# Single and paired changes in a nanobody against UPF0102 protein DCZ12_08750

Target, UPF0102 protein DCZ12_08750 from a Gammaproteobacteria bacterium: MLKAKTTTIGKQAEKVALHYLTQQGLTLESQNFHSRWGEIDLIMRDHNATLIFVEVRSRKKSRYGNAASSVNITKQQKLIKTALVYLQKFKSPPNTRFDVIAIDHHTGDDLNAHIQWIQNAFESQG

Starting binder, a nanobody, with both chains numbered sequentially from their first residue: QVQLQESGGGLVQAGGSLRLSCAASGNTRSLRIMGWYRQAPGKEREFVAAIETSGLTYYADSVKGRFTISRDNAKNTVYLQMNSLKPEDTAVYYCASIFRGYWGQGTQVTVSS

Predicted starting complex, target first:
């Protein structure tokens, strides 16, 4: 059943995330950037020209507190590798960070899906 | 501000070895991923290797098995050990702090046949 990488719900979640981030003042630089190691869902830029690599996750809310908002270490490594490829094109690459948009579904209706924007999702606090 | 200074480049015969160093100074607290890119004459810049503060490493396929990246977190210094060098490794090598957009000025590596 879940053999395909992207479903209709997954594509909807990316559209929701893009709209949300645009409303927050970010600009889209690239979408669905692929490398041989993986894919980055959205690449956004803020007003300071920081490139923000965004992983979009769509999940069902559960009573156990869903750990799906965190990105496991294997996925983080694939995203980092893909970002390293993306940055090859810059003579002077900008500041970058990795963010997660987690979209929770409470009912069958997704009109008011709850959006969590987790900034610097991979970075150690300094 | 962070400053990155590369050293260790030079001329070496094919099959030889070089070790590059990159020392970071200034406010180095946020340098989670550091690494190396290179640019050969007439070619686009390409990724070589990167290392996290945790010690996790990343390599381009073209250098895997020949190059080893390491770091000394206490000294804020990253090293690239380059063994079995080939003429196609000839390039300017740039140290980078990838998440923070800092680059060194580059060090020339020339591998002669």
């Amino acid at each position: 059943m879940l053999k395909a990488k992207t479903t209709t719900i997954g594509k909807q979640a990316e559209k929701v995330a893009l709209h949300y981030l645009t409303q927050q003042g970010l600009t889209l630089e690239s979408q669905n950037f692929h490398s041989r190691w993986g894919e980055i869902d959205l690449i956004m830029r803020d007003h300071n020209a920081t490139l923000i690599f965004v992983e979009v996750r769509s999940r069902k809310k559960s009573r156990y507190g869903n750990a799906a908002s965190s990105v496991n270490i294997t996925k983080q490594q694939k995203l980092i590798k893909t970002a390293l490829v993306y940055l090859q094109k810059f003579k002077s690459p900008p500041n970058t960070r990795f963010d997660v948009i987690a979209i929770d579904h409470h009912t069958g209706d997704d009109l008011n899906a709850h959006i969590q924007w987790i900034q610097n999702a991979f970075e150690s606090q300094g | 501000q962070v400053q990155l200074q590369e050293s260790g480049g030079g001329l070496v015969q094919a099959g030889g070895s070089l070790r590059l160093s990159c020392a970071a100074s200034g406010n180095t607290r946020s340098l989670r991923i550091m690494g190396w890119y290179r640019q050969a004459p007439g070619k686009e810049r390409e990724f070589v290797a990167a290392i996290e503060t945790s010690g996790l490493t990343y390599y381009a396929d073209s250098v895997k098995g020949r190059f080893t990246i390491s770091r000394d977190n206490a000294k804020n210094t990253v090293y690239l050990q380059m063994n079995s060098l080939k003429p196609e490794d000839t390039a300017v090598y740039y140290c980078a702090s990838i998440f923070r957009g800092y680059w060194g000025q580059g060090t020339q590596v020339t591998v002669s046949s």

Every effect reported here rests on how a structure prediction model rates the interface; the structures and outcomes alike are computed, and none is measured.

## 1. I33V with L56I

Flagging I33V in CDR1 together with L56I in CDR2: probably tighter than the running best, which at this point is the starting binder. Both changes are carried forward. I33 rests against the target's I80, whereas V33 has no lasting contact of its own. Residue 56 stays against the target's Q77 in either form. Elsewhere, the binder's F99 gains contact with the target's A83, L84 and L87, while the backbone of I98 gives up a hydrogen bond to T96. The added nonpolar contact around F99 may account for the gain, but the two changes arrive together and their shares cannot be separated.

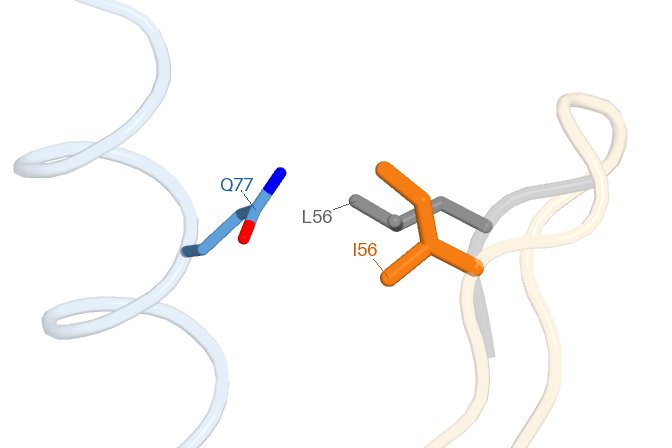
Close-up of L56I beside the target's Q77, with the old side chain in gray, the new one in orange and the target in blue. Throughout, dashed lines are the polar contacts of just the one model drawn; the text counts only contacts that most of the models share.

## 2. R32H

Taken alone, the R32H variant may well bind the target more tightly than the running best, and it becomes the new running best. In CDR1, the side chain of R32 hydrogen-bonds to the backbone of the target's F122, near the end of the target chain. H32 gives up that bond and lies against E123 instead. The binder's F99 also reaches E123, and the backbone of Y59 gains a hydrogen bond to K81. A plausible reading is that the smaller, aromatic histidine suits this stretch better than the long arginine, even at the cost of a hydrogen bond.

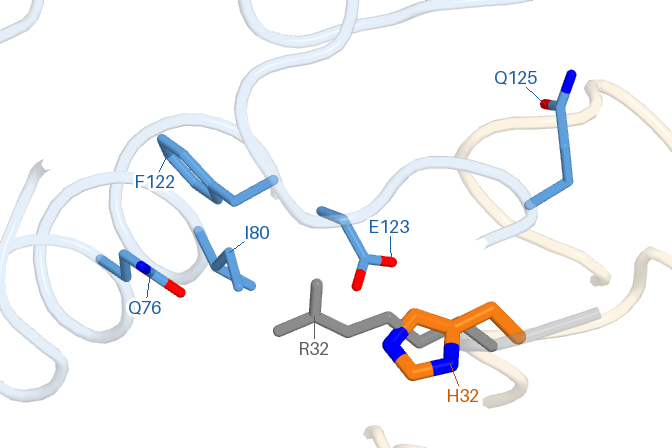
Close-up of R32H with the target's Q76, I80, F122, E123 and Q125.

## 3. V33A

One would expect the V33A variant, compared with the running best, to bind the target much more weakly, so V33 stays. This CDR1 valine now sits against the target's E123. With alanine, the model no longer places the residue reliably, and no contact can be assigned to it. Alanine is smaller and offers less nonpolar surface, which probably contributes. Still, a single lost contact seems too little to explain so large a predicted drop.

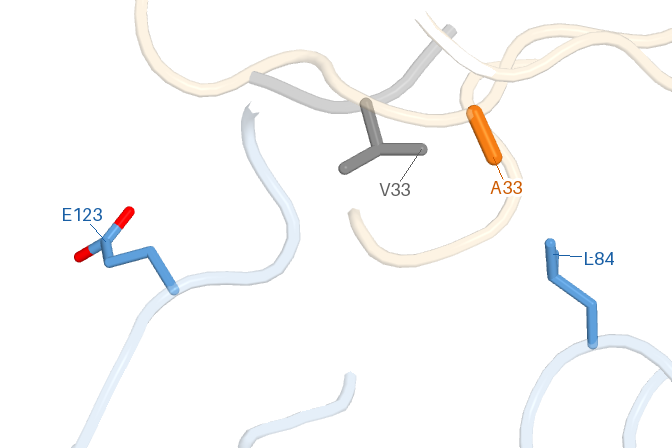
Close-up of V33A with the target's L84 and E123.

## 4. E52Q

Entry — E52Q, binder against the target: predicted to bring no real change from the running best, and E52 is kept. This CDR2 glutamate lies close to the target's E123, so two negative charges face each other. Glutamine removes the binder's charge and makes only a slight contact with I80. Relief from repulsion might have been expected to help; since the prediction hardly moves, the clash of charges is probably mild here.

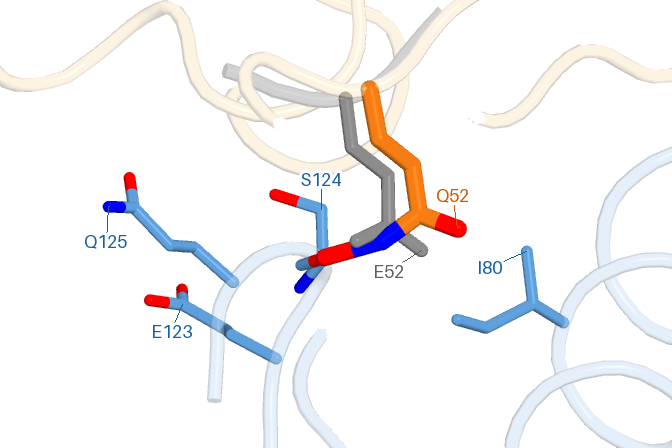
Close-up of E52Q with the target's I80, E123, S124 and Q125.

## 5. F99M

Flagging F99M, in CDR3: probably looser than the running best, so F99 remains. The phenylalanine side chain lies among the target's I80, A83, L84, L87, T96, F98 and E123, while its backbone makes two hydrogen bonds to T96, one of them backbone to backbone. M99 keeps the backbone-to-backbone bond but touches only I80 and F98. Methionine is nonpolar too, so the likelier problem is the contact it gives up, including that with L84 and L87, along with one hydrogen bond.

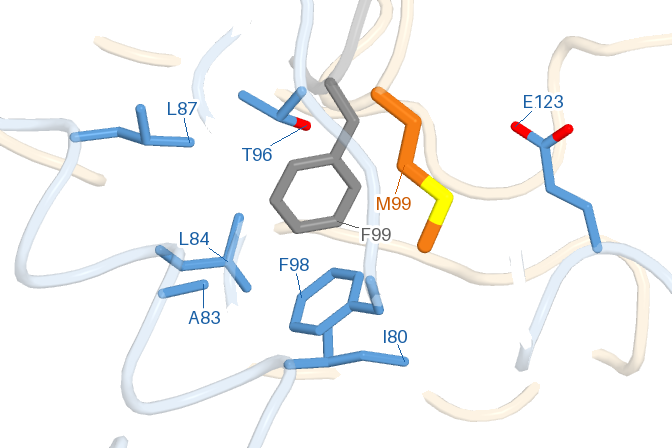
Close-up of F99M with the target's I80, A83, L84, L87, T96, F98 and E123.

## 6. I98P

Taken alone, the I98P variant may well bind the target more tightly than the running best, and P98 is carried forward. Residue 98 is in CDR3, next to F99, and it touches the target's L84 both before and after the change. Around it, the binder's H32 gains contact with Q125, while F47 loses its contact with Q88. This exchange is roughly even, so the contacts do not explain the predicted gain.

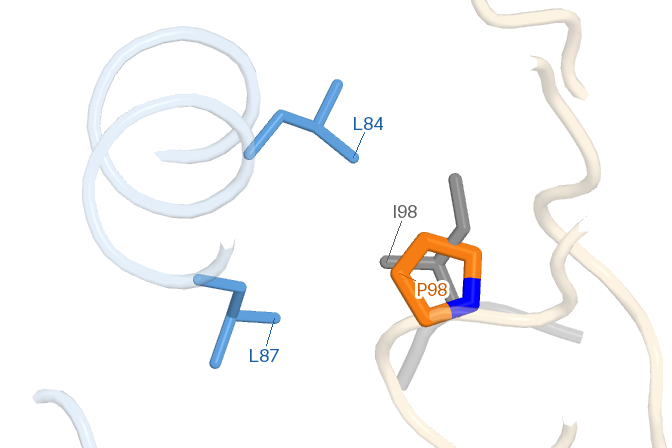
Close-up of I98P with the target's L84 and L87.

## 7. I56V with F99S

One would expect the variant carrying I56V in CDR2 and F99S in CDR3, compared with the running best, to bind the target much more weakly; neither change is kept. V56 still rests against the target's Q77, as I56 does. S99 keeps only the backbone-to-backbone hydrogen bond with T96, and every side-chain contact of F99 disappears. H32 also loses its contact with Q125. Replacing a large nonpolar ring with a small polar group probably matters, but this pair alone cannot assign the loss to either change.

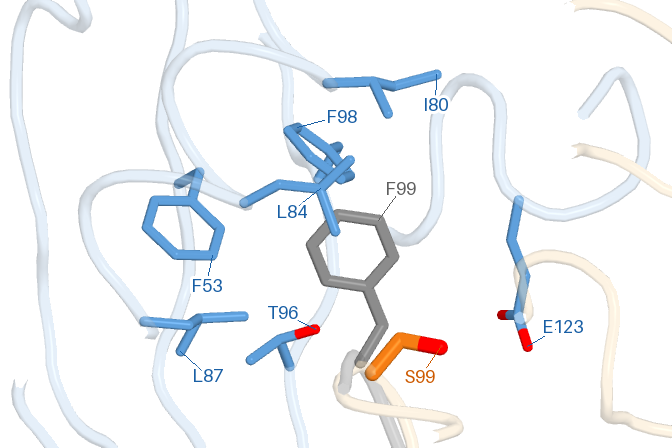
Close-up of F99S, from the variant that also carries I56V, with the target's F53, I80, L84, L87, T96, F98 and E123.

## 8. F99S

Entry — F99S, binder against the target: predicted to be a large regression from the running best, and F99 stays. Here the serine stands without I56V. Its backbone keeps both hydrogen bonds to the target's T96, yet the side chain no longer meets I80, A83, L84, L87, F98 or E123. V33 loses its contact with E123 as well. With the backbone bonds intact, the missing nonpolar bulk is the likely cause. F99S is thus enough by itself for a large predicted loss, while the effect of I56V stays unknown.

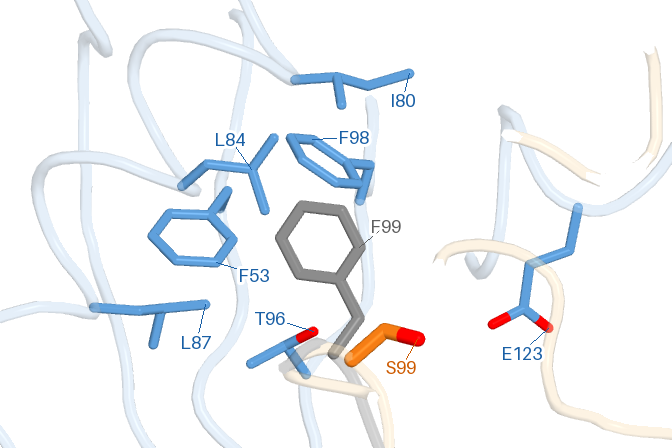
Close-up of F99S on its own with the target's F53, I80, L84, L87, T96, F98 and E123.

## 9. Y58K with R100K

Flagging Y58K in CDR2 together with R100K in CDR3: probably much looser than the running best, and both original residues stay. Y58 lies across the target's Q77, I80, K81 and L84. K58 gains a hydrogen bond to Q77 but loses L84, and it brings a positive charge near the positive K81. R100 hydrogen-bonds through its side chain to the backbone of T96 and forms a salt bridge with E123; K100 has neither and rests against Q125. Either exchange could be costly, and nothing here separates them. New contacts, from E52 to Q77 and from F99 to F53, do not make up the difference.

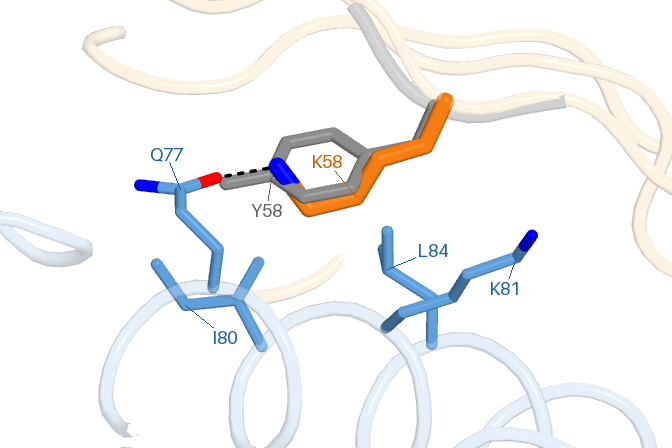
Close-up of Y58K, from the variant that also carries R100K, with the target's Q77, I80, K81 and L84.

## 10. Y58Q

Taken alone, the Y58Q variant may well bind the target far less tightly than the running best, so Y58 is retained. The glutamine side chain gains a hydrogen bond to the backbone of the target's K81 and still touches that residue, but contact with Q77, I80 and L84 is gone. Nearby, H32 loses Q125, V33 loses E123, and the backbone of Y59 loses its hydrogen bond to K81; F99 gains contact with T96. One new polar bond probably cannot replace the broad aromatic surface of tyrosine.

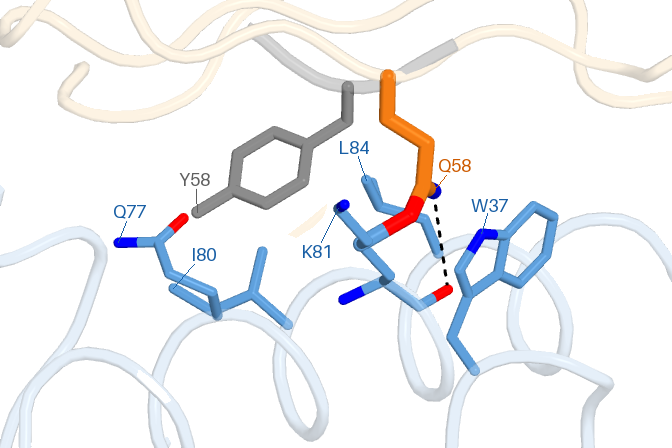
Close-up of Y58Q with the target's W37, Q77, I80, K81 and L84.

## 11. F99N

One would expect the F99N variant, compared with the running best, to bind the target much more weakly, and F99 is kept. In this CDR3 position, N99 retains both backbone hydrogen bonds to the target's T96, but its side chain makes none of the contacts that F99 has with I80, A83, L84, L87, F98 and E123. V33 again loses E123. As with serine, a small polar side chain appears poorly suited to these largely nonpolar surroundings.

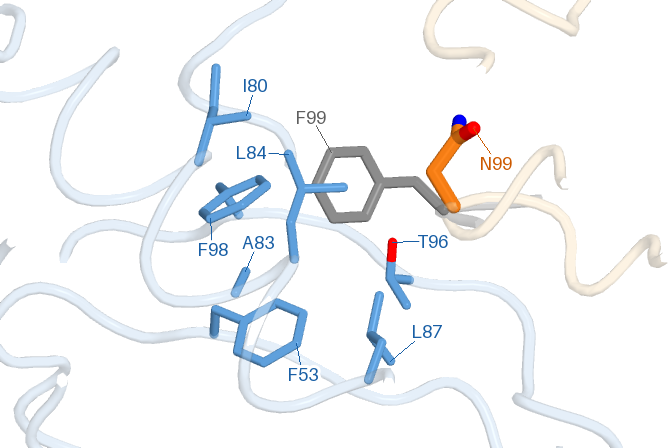
Close-up of F99N with the target's F53, I80, A83, L84, L87, T96 and F98.

## 12. H32Q with F99D

Entry — H32Q in CDR1 with F99D in CDR3, binder against the target: predicted to be a large regression from the running best, and neither change is kept. H32 touches the target's Q125 and G126, and its side chain hydrogen-bonds to the backbone of both. F99 holds its usual nonpolar contacts and its bonds to T96. In the variant, neither Q32 nor D99 is placed with any certainty, so no new contacts can be described. A negative charge near nonpolar residues and E123 is probably unfavorable, but the share due to H32Q is unknown.

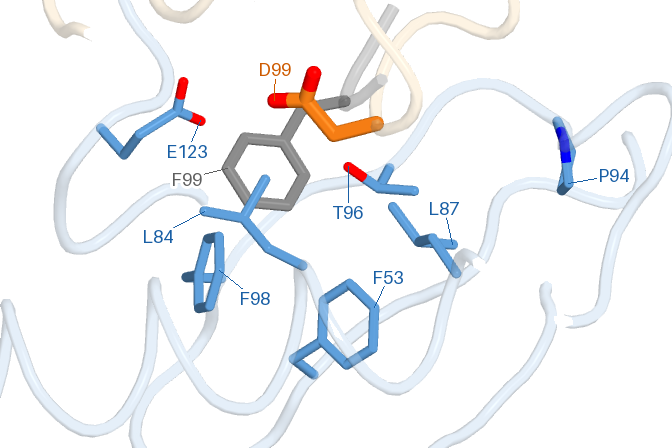
F99D, from the variant that also carries H32Q, laid onto the earlier design's pose, with the target's F53, L84, L87, P94, T96, F98 and E123.

## 13. Y58T

Flagging Y58T, in CDR2: probably looser than the running best, so Y58 stays. T58 touches the target's W37 and K81 but loses Q77, I80 and L84. Several neighbors shift too: V33 loses E123, I56 loses Q77, and the backbone of Y59 loses its hydrogen bond to K81. In return, D61 gains contact with R36, and F99 with T96. Threonine is much smaller than tyrosine and has no ring, which probably leaves part of the target's helix uncovered.

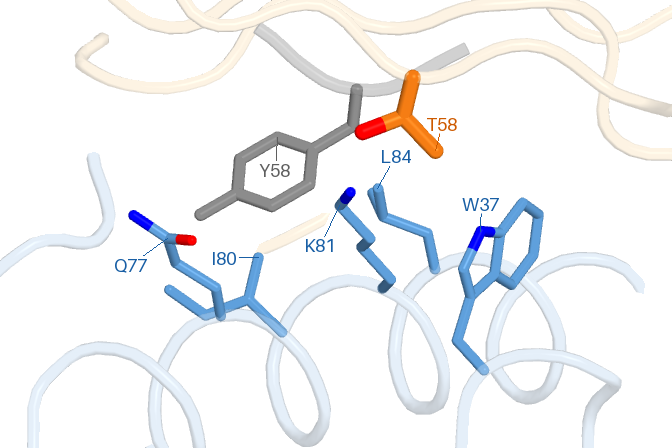
Close-up of Y58T with the target's W37, Q77, I80, K81 and L84.

## 14. F99L

Taken alone, the F99L variant may well bind the target about as tightly as the running best; F99 is nonetheless the residue kept. In CDR3, L99 retains both backbone hydrogen bonds to the target's T96 and its contacts with L84, F98 and E123, while giving up I80, A83 and L87. Nearby, V33 gains L84 and R100 gains a hydrogen bond to N95, but A50 loses L84. Leucine is probably nonpolar and bulky enough to serve here without an aromatic ring. Methionine, by contrast, loses L84 and one of the hydrogen bonds.

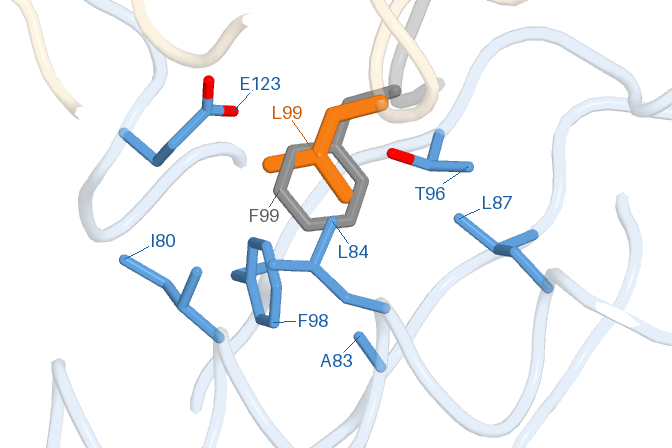
Close-up of F99L with the target's I80, A83, L84, L87, T96, F98 and E123.

## 15. R29G

One would expect the R29G variant, compared with the running best, to bind the target just as tightly, and R29 is left in place. This CDR1 arginine only grazes the target's G126, and G29 has no lasting contact at all. Losing so slight a touch probably costs little, even though the side chain disappears entirely.

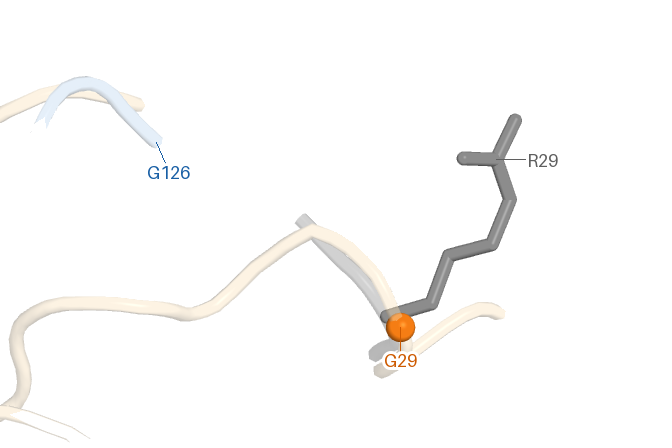
Close-up of R29G with the target's G126.

## 16. F99Q

Entry — F99Q, binder against the target: predicted to be a large regression from the running best, and F99 stays. Q99 keeps the backbone-to-backbone hydrogen bond with the target's T96 but loses the second bond and all the side-chain contacts of this CDR3 phenylalanine. V33 loses E123 too. Glutamine is longer than serine or asparagine, so polarity, more than short length, is probably the difficulty.

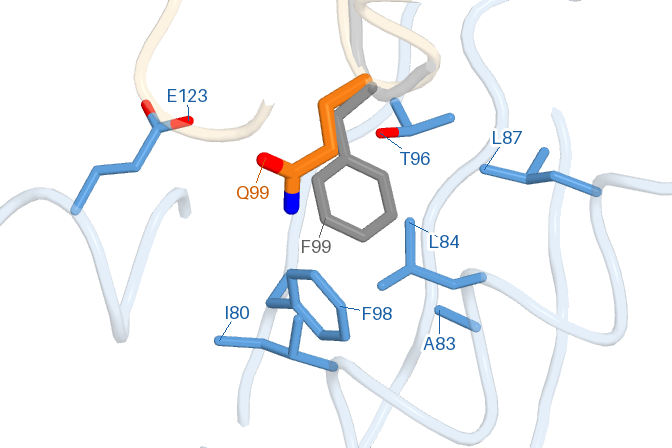
Close-up of F99Q with the target's I80, A83, L84, L87, T96, F98 and E123.

## 17. G101Y

Flagging G101Y, in CDR3: probably much looser than the running best, and G101 is kept. The glycine has only a light touch on the target's P93 and P94. Y101 makes fuller contact with both and adds N95, yet V33 loses E123. More contact at this position does not bring a better prediction; the large side chain may crowd a place that suits a residue without one.

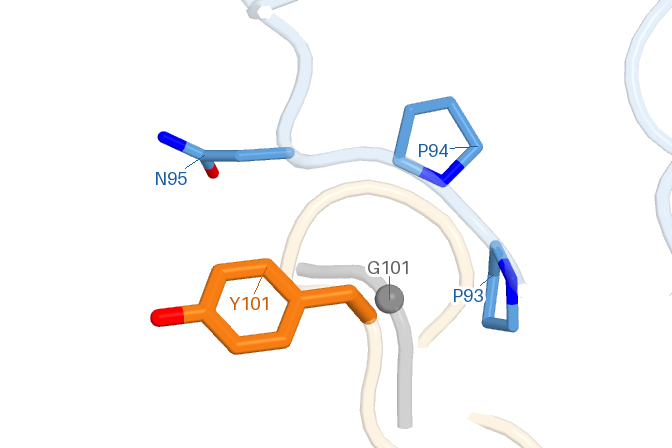
Close-up of G101Y with the target's P93, P94 and N95.

## 18. R29D

Taken alone, the R29D variant may well bind the target as tightly as the running best, and R29 is kept. The arginine's faint contact with the target's G126 vanishes, and D29 makes no lasting one. Even reversing the charge hardly alters the prediction, which suggests that this CDR1 side chain is largely a bystander.

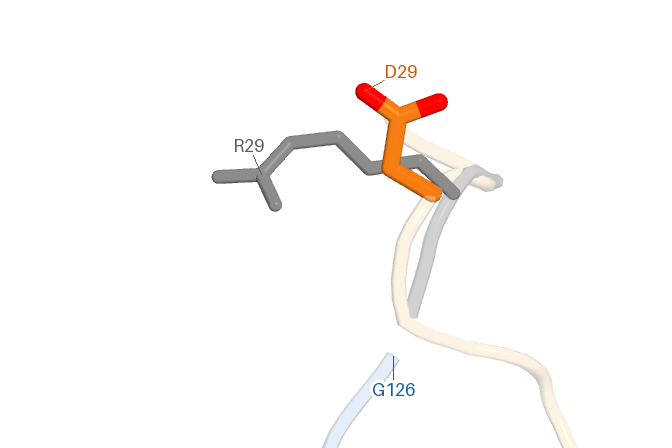
Close-up of R29D with the target's G126.

## 19. Y59R

One would expect the Y59R variant, compared with the running best, to bind the target just as tightly, and Y59 remains. In CDR2, residue 59 makes a hydrogen bond to the target's K81 through its backbone, and R59 keeps it. Because the side chain is not part of that bond, exchanging it probably matters little.

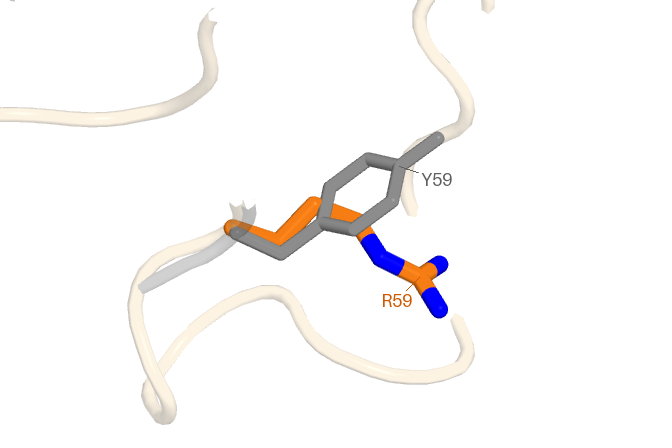
Close-up of Y59R, where no target residue is close enough to be drawn.

## The final design

The overall best is the design from round 6, carrying I33V, L56I, R32H and I98P. It is predicted to bind far more tightly than the starting binder.

Final binder: QVQLQESGGGLVQAGGSLRLSCAASGNTRSLHVMGWYRQAPGKEREFVAAIETSGITYYADSVKGRFTISRDNAKNTVYLQMNSLKPEDTAVYYCASPFRGYWGQGTQVTVSS

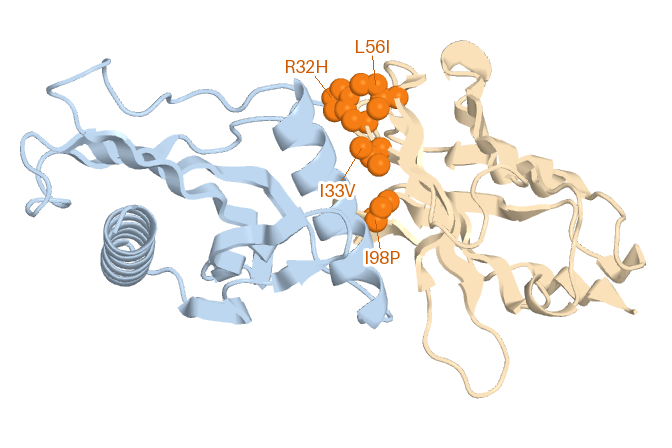
The whole final complex, with the target in pale blue, the binder in pale orange and the side chains that differ from the start as orange spheres.

## What this target wants from a binder

The predictions favor a bulky nonpolar side chain at position 99, set among the target's I80, A83, L84, L87 and F98. Phenylalanine and leucine rate about equally and methionine worse. Serine, asparagine and glutamine fare far worse, even where the backbone bonds to T96 survive. Aspartate also belongs to a much weaker variant, though only alongside H32Q.

Position 58 favors tyrosine, whose broad ring covers Q77, I80, K81 and L84. Threonine is predicted to be worse and glutamine far worse; lysine appears only in a poor pair. At position 33, valine is strongly preferred to alanine, while its advantage over isoleucine is unproven because I33V came with L56I. Near the end of the target chain, histidine at 32 is favored over arginine. Proline is favored over isoleucine at 98, for reasons the contacts do not show.

R100 is worth keeping for its salt bridge with E123, although its replacement was tried only together with Y58K. Glycine suits position 101, where tyrosine is predicted to do much harm. Positions 29, 52 and 59 tolerate the changes tried, so they offer room for other needs. Above all, the predictions advise against putting polar side chains at 99 or giving up the tyrosine at 58 for a single new hydrogen bond.